Biochemist: An arginine on one helix of our target, a GYD family protein, reaches out to a 92-residue minibinder. The target sequence is: MKYICLMKFRKKPTREMISQNLEWIEKDKKMGVKIDAIYWTLGRYDAVVIFDAPDEKTAMRMGLERAENLSAETMVAIPAEEARRLVE

The starting binder is: SLSEEELKELQEISDEILALLKKLAKNGPDSGEDEELAKETIALAKKEIEKAPDDILAMAKMEYLPYLTQIKNEKIREIIIKAVVEELKQNQ

Co-folded model of the target and the binder:
């Protein structure tokens, strides 16, 4: 399932925060997470993260693990073609 | 604040790292070149960690994540991550 996360830093990034996030990569992959794209954004949010996860609990866990450093608004998403099939 | 020359050097390093990671991400799990690409990536990442302030480094890491996580050779991905994490801890 595809997820879109609207992300905002709570505080200035540190090298400790960077290294900790890198250490989470293998854990995230074992849980079935794949990062598809990241965009820096202007306005209310700092970044948009597009990722795959097997279920809502896995997607939520990614935000909870990072909650001290990041606020996250995570949305479930499907391709427009797939959404069209739901109403056919 | 970084000079214009220092920013240009960091941009060149970042561009080269990104190119190497994109190639690693495209390769299959058994590509013979991955070990050499990983060595080059690690060497450049160490330079970046040494030269970049924390905010620039955080932005660069975000740019690398999609490609880093898509590397199909698990051992190569782990070697790169471990080396970068160790370097970050040494340079805190």
């Amino acid at each position: 399932m595809k997820y879109i996360c609207l992300m905002k830093f709570r505080k200035k990034p540190t090298r400790e925060m960077i290294s900790q996030n890198l250490e989470w990569i293998e854990k995230d992959k074992k849980m079935g997470v794949k990062i598809d794209a990241i965009y820096w954004t202007l306005g209310r949010y700092d970044a948009v993260v597009i990722f795959d996860a097997p279920d809502e609990k896995t997607a939520m866990r990614m935000g909870l693990e990072r909650a001290e450093n990041l606020s996250a608004e995570t949305m479930v998403a499907i391709p427009a073609e797939e959404a069209r099939r739901l109403v056919e | 604040s970084l000079s214009e020359e220092e920013l240009k050097e960091l941009q060149e390093i970042s561009d080269e790292i990104l190119a190497l990671l994109k190639k690693l991400a495209k390769n299959g799990p058994d590509s013979g070149e991955d070990e050499e690409l990983a060595k080059e990536t690690i060497a450049l990442a160490k330079k970046e960690i040494e030269k970049a302030p924390d905010d620039i480094l955080a932005m660069a890491k975000m740019e690398y994540l999609p490609y880093l996580t898509q590397i199909k050779n698990e051992k190569i991905r782990e070697i790169i991550i471990k080396a970068v994490v160790e370097e970050l801890k040494q340079n805190q």

What holds that arginine?

Structural biologist: Target R15 hydrogen-bonds to the binder's backbone at I49 and A52 and forms a salt bridge with D54. Binder helices 3 and 4 cover the neighboring helix and strands. Every structure and outcome here is a computed prediction, with no assay behind it. In our discussion, residues numbered up to 40 are the target's, and higher ones are the binder's.

Biochemist: The starting design is the baseline until something beats it. What does M59V do in helix 3?

Structural biologist: Predicted binding is reduced. M59 lies against target W40, and the shorter, branched valine may not reach that ring. The variant cannot be placed reliably, so its contacts are unknown.

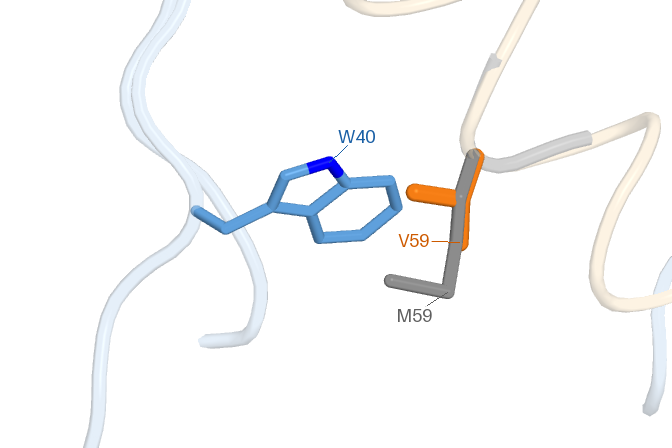
M59V overlaid on the earlier pose near W40, with the old side chain gray, the new one orange and target residues blue. In every panel, a dashed line is a polar contact in that particular model; some don't hold up in repeat predictions, and the text doesn't count them.

Biochemist: And D54Y+Q70N, both in helix 3?

Structural biologist: That is expected to be a weaker binder, again with an uncertain pose. Tyrosine cannot replace the salt bridge from D54 to R15, and asparagine shortens a side chain that hydrogen-bonds to the target's I35 backbone. This round cannot separate the two.

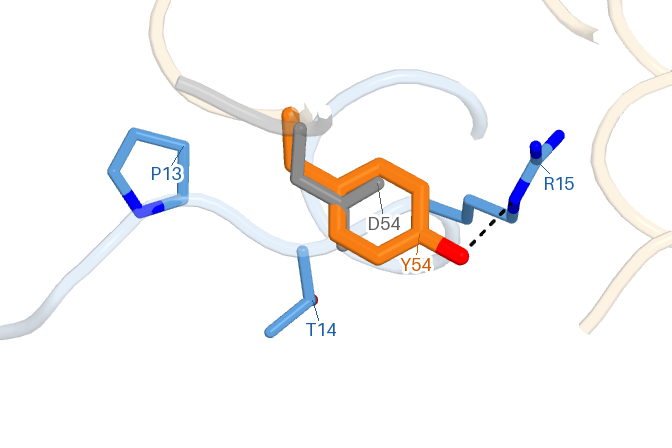
D54Y beside target P13, T14 and R15.

Biochemist: What about A58R+R77Q, in helices 3 and 4?

Structural biologist: Predicted affinity is higher, and both substitutions enter the baseline. A58 touched P13 and I18; arginine lies along P13 and K12, despite the lysine's like charge. Q77 gives up a salt bridge with E26 but replaces repulsion from K29 with a hydrogen bond. Either could be responsible.

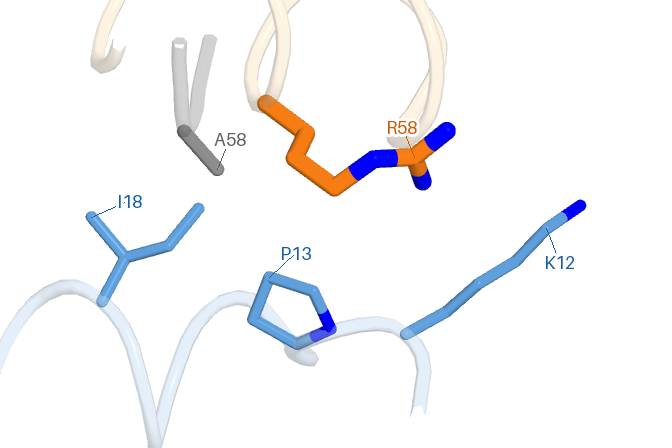
A58R with target K12, P13 and I18.

Biochemist: Next is K61F, in helix 3.

Structural biologist: It is predicted to stabilize the complex, so we keep it. Both side chains touch target I18, but an aromatic ring probably suits that greasy surface better than a charged lysine.

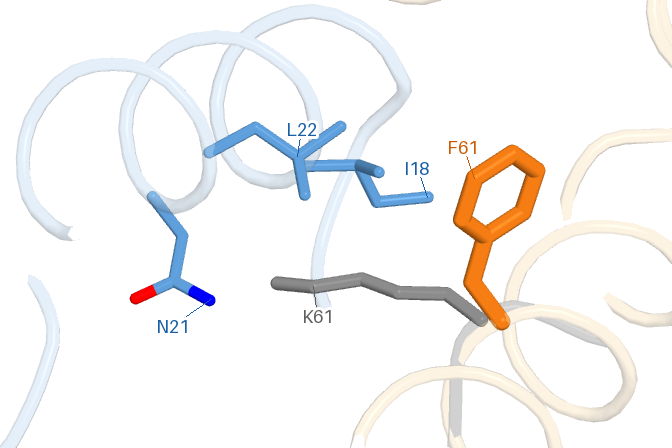
K61F facing target I18, N21 and L22.

Biochemist: How does A52S+V85E fare, in a loop and helix 4?

Structural biologist: Predicted affinity is far lower. S52 retains the backbone bond to R15. V85 nestled among S19, L22 and E23, whereas glutamate loses S19 and puts negative charge beside E23. That repulsion is the likelier cause, though it isn't isolated.

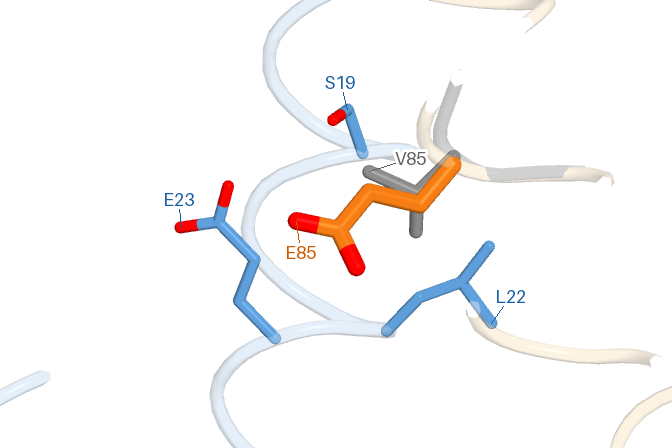
V85E among target S19, L22 and E23.

Biochemist: Suppose we reverse a charge with R58D?

Structural biologist: Predicted binding is essentially unchanged, and R58 stays. Aspartate still touches P13, shedding both the packing against K12 and the repulsion from it. Those effects may cancel.

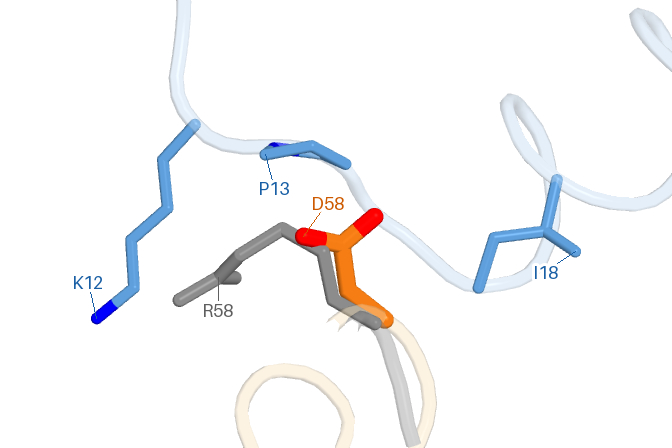
R58D near target K12, P13 and I18.

Biochemist: And the longer acid, R58E?

Structural biologist: This one is expected to be a weaker binder. Glutamate also leaves K12, and it touches P13 and I18. Since aspartate is tolerated, charge alone cannot account for this, and the contacts offer no clear reason.

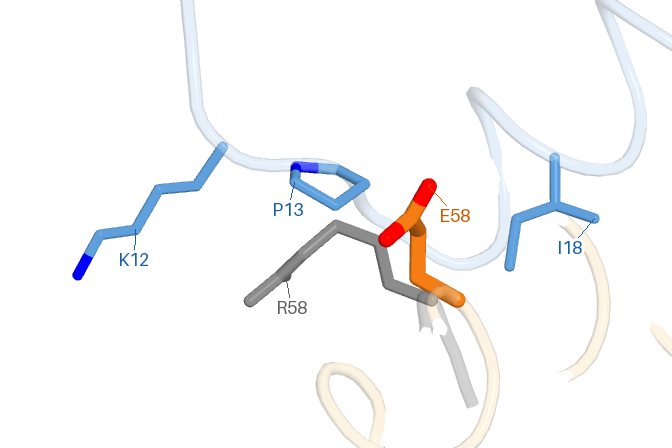
R58E near target K12, P13 and I18.

Biochemist: What happens with Q70R?

Structural biologist: It is predicted to destabilize the complex. Glutamine hydrogen-bonds to the I35 backbone, while arginine only grazes D36 and A37. The longer side chain may fit poorly against this strand.

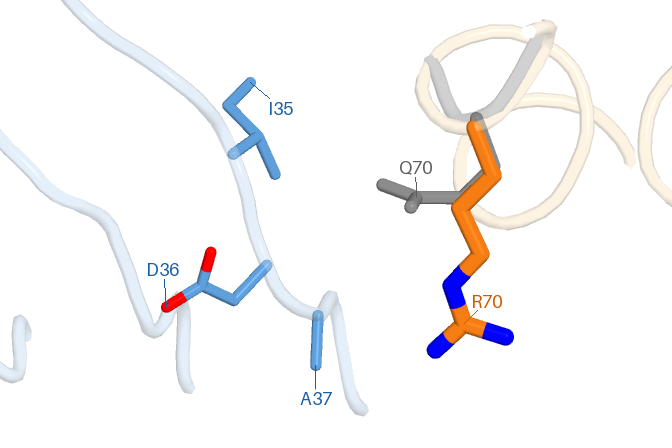
Q70R alongside target I35, D36 and A37.

Biochemist: Does Q92N, at the binder's C-terminus, matter?

Structural biologist: Predicted affinity hardly moves. Glutamine rests on target E16, and asparagine just brushes R15 and E16, suggesting that this contact contributes little. We retain Q92.

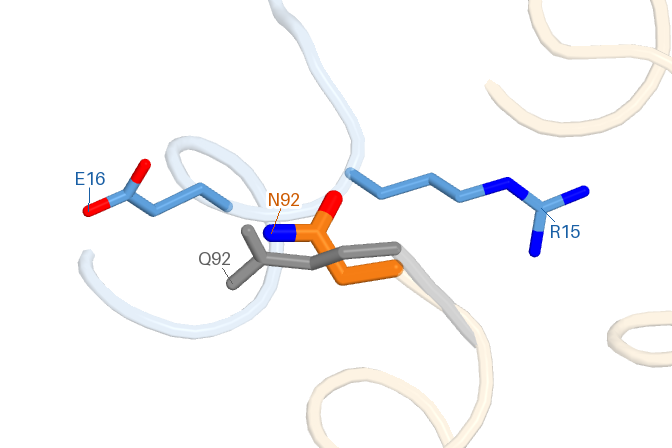
Q92N by target R15 and E16.

Biochemist: What about P53W, in the loop before helix 3?

Structural biologist: Predicted binding stays about level, so the baseline stands. Proline and tryptophan alike merely skim R15, and the extra bulk finds nothing more to cover.

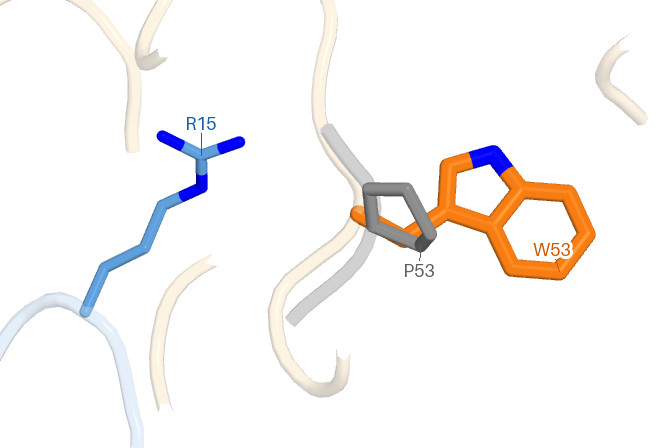
P53W next to target R15.

Biochemist: And A52E+Q70Y together?

Structural biologist: Predicted affinity is lower. E52 keeps the backbone bond to R15. Y70 exchanges the I35 hydrogen bond for one to the I38 backbone and leans on A37, while binder V85 loses S19. Bulk at 70 may shift the fit, but either substitution could be the cause.

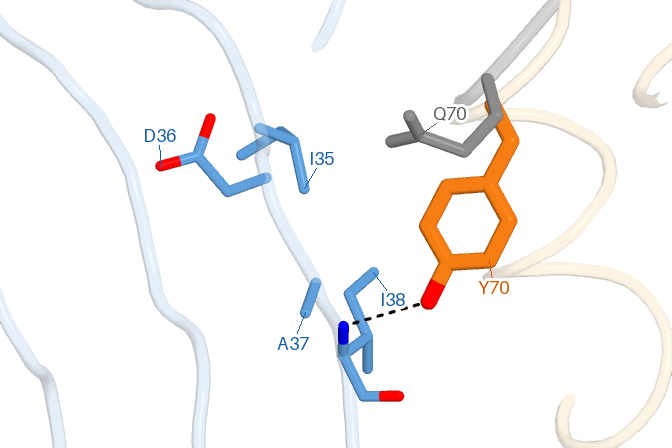
Q70Y along target I35, D36, A37 and I38.

Biochemist: What does P66K do in helix 3?

Structural biologist: It is predicted to destabilize the complex severely. In this baseline proline only lightly touches I38 and W40; lysine just reaches I38, and binder L65 loses W40. Such small changes hardly explain the drop. Perhaps proline shapes the helix, or a charge is unwelcome by these hydrophobic strands.

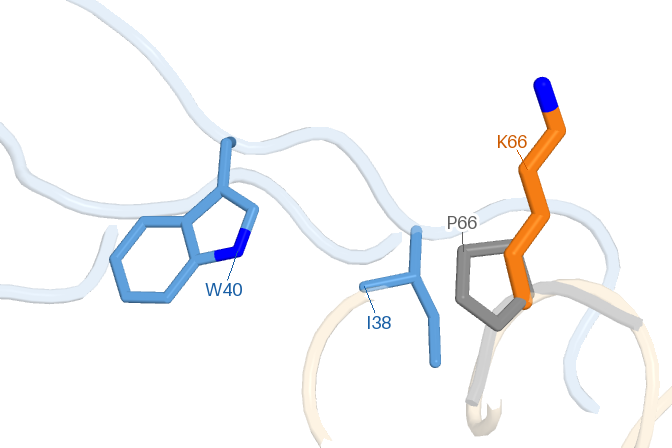
P66K near target I38 and W40.

Biochemist: How about T69S, a turn further along?

Structural biologist: Predicted binding is improved, and S69 joins the baseline. Threonine sat against I25 and I35. Serine leaves I25, stays on I35 and hydrogen-bonds to its backbone. Meanwhile, binder R58 moves from K12 toward F9, and L57 meets I18. Removing a methyl may let the whole helix settle better.

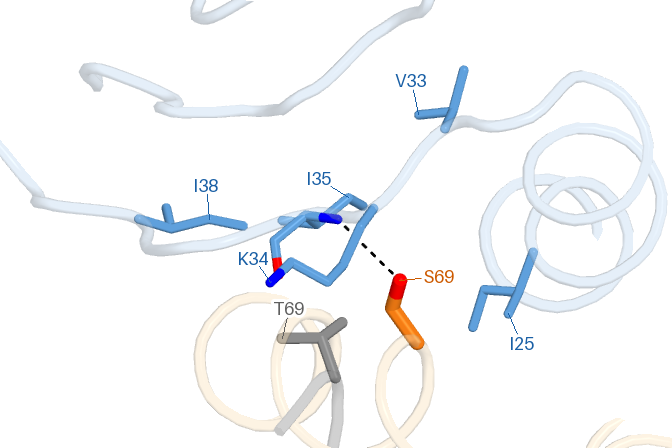
T69S amid target I25, V33, K34, I35 and I38.

Biochemist: What does Q70N do by itself?

Structural biologist: Predicted affinity is about the same, and Q70 remains. Asparagine preserves the K34 contact and the I35 backbone bond, although S69 loses its own. This points toward D54Y as the earlier pair's problem, though the baseline has since changed. It also suggests serine's advantage goes beyond that hydrogen bond.

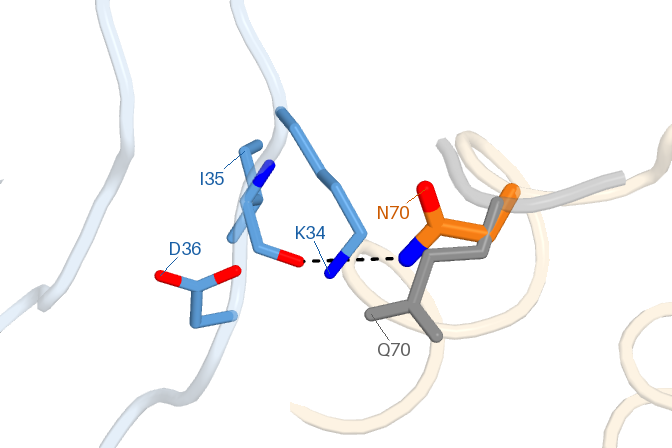
Q70N against target K34, I35 and D36.

Biochemist: And Q70N+Q77R, restoring the original arginine?

Structural biologist: Predicted binding is effectively unchanged, so neither is adopted. Q77 had become a marginal contact. Arginine regains the E26 salt bridge along with the repulsion from K29, which may offset it. N70 only brushes K34, and both 69 and 70 lose their bonds to I35, so those seem dispensable here.

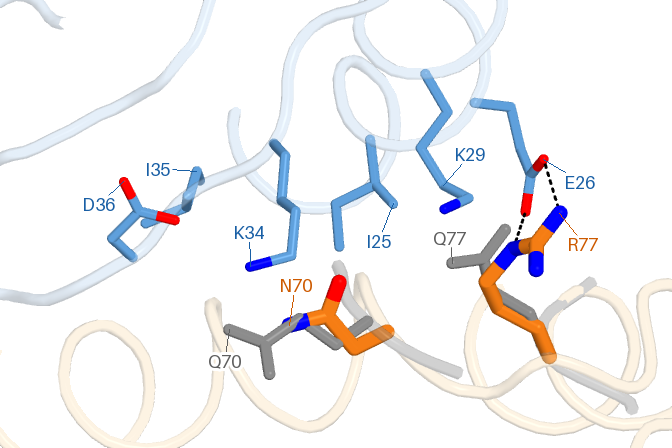
Q77R and Q70N with target I25, E26, K29, K34, I35 and D36.

Biochemist: What about L88D, in helix 4?

Structural biologist: It is expected to be a much weaker binder. Leucine packs against R15, I18 and S19. Aspartate gains a salt bridge with R15 and a hydrogen bond to S19, but the packing goes, as do the backbone bonds from binder I49 and A52 to R15. The new charge seems to draw the arginine out of a better arrangement.

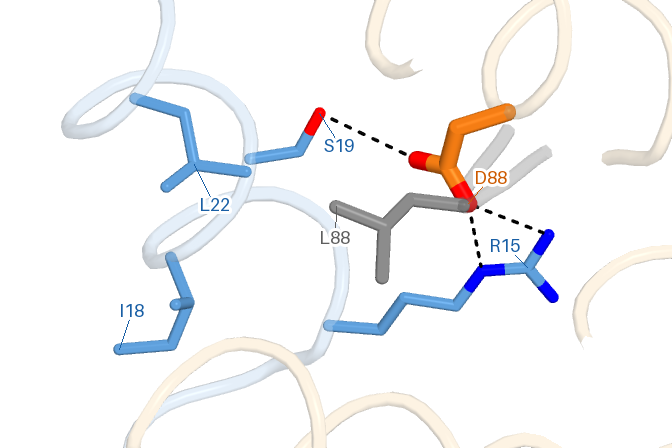
L88D among target R15, I18, S19 and L22.

Biochemist: Which design comes out best overall?

Structural biologist: The one carrying A58R+K61F+T69S+R77Q. Its predicted affinity is far higher than the starting design's, and its interface is modelled with confidence. Its sequence is: SLSEEELKELQEISDEILALLKKLAKNGPDSGEDEELAKETIALAKKEIEKAPDDILRMAFMEYLPYLSQIKNEKIQEIIIKAVVEELKQNQ

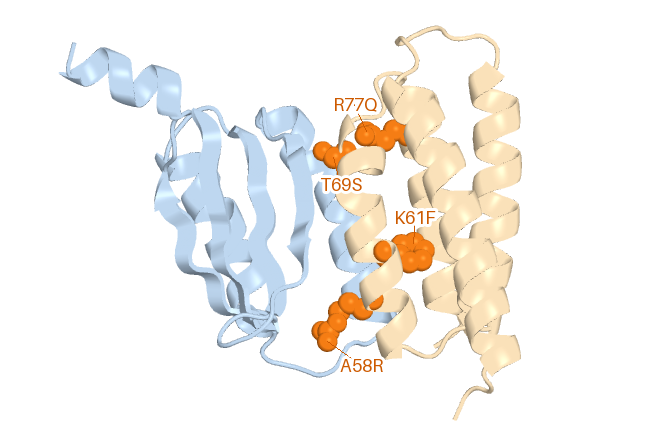
The final complex, with the target pale blue, the binder pale orange and the substituted side chains as orange spheres.

Biochemist: So what does this target want from a binder?

Structural biologist: The predictions favor holding target R15 with backbone carbonyls at binder positions 49 and 52, an aspartate at 54 and a leucine at 88. They favor hydrophobic cover for target I18, L22 and I25, supplied by F61, V85 and L88, along with the untested L57, L65 and I81. Against the strands, they favor M59 on W40 and proline at 66, with the untested M62 between them. Position 69 does better with serine than threonine, and 70 suits glutamine or asparagine.

There is more latitude at 53, 77 and 92, while 58 accepts arginine or aspartate but fares worse with glutamate. The predictions argue against lysine at 66, valine at 59, long or bulky residues at 70, and acids at 88 or, probably, 85. Above all, they discourage trading hydrophobic packing for a charge, even one that makes a new salt bridge.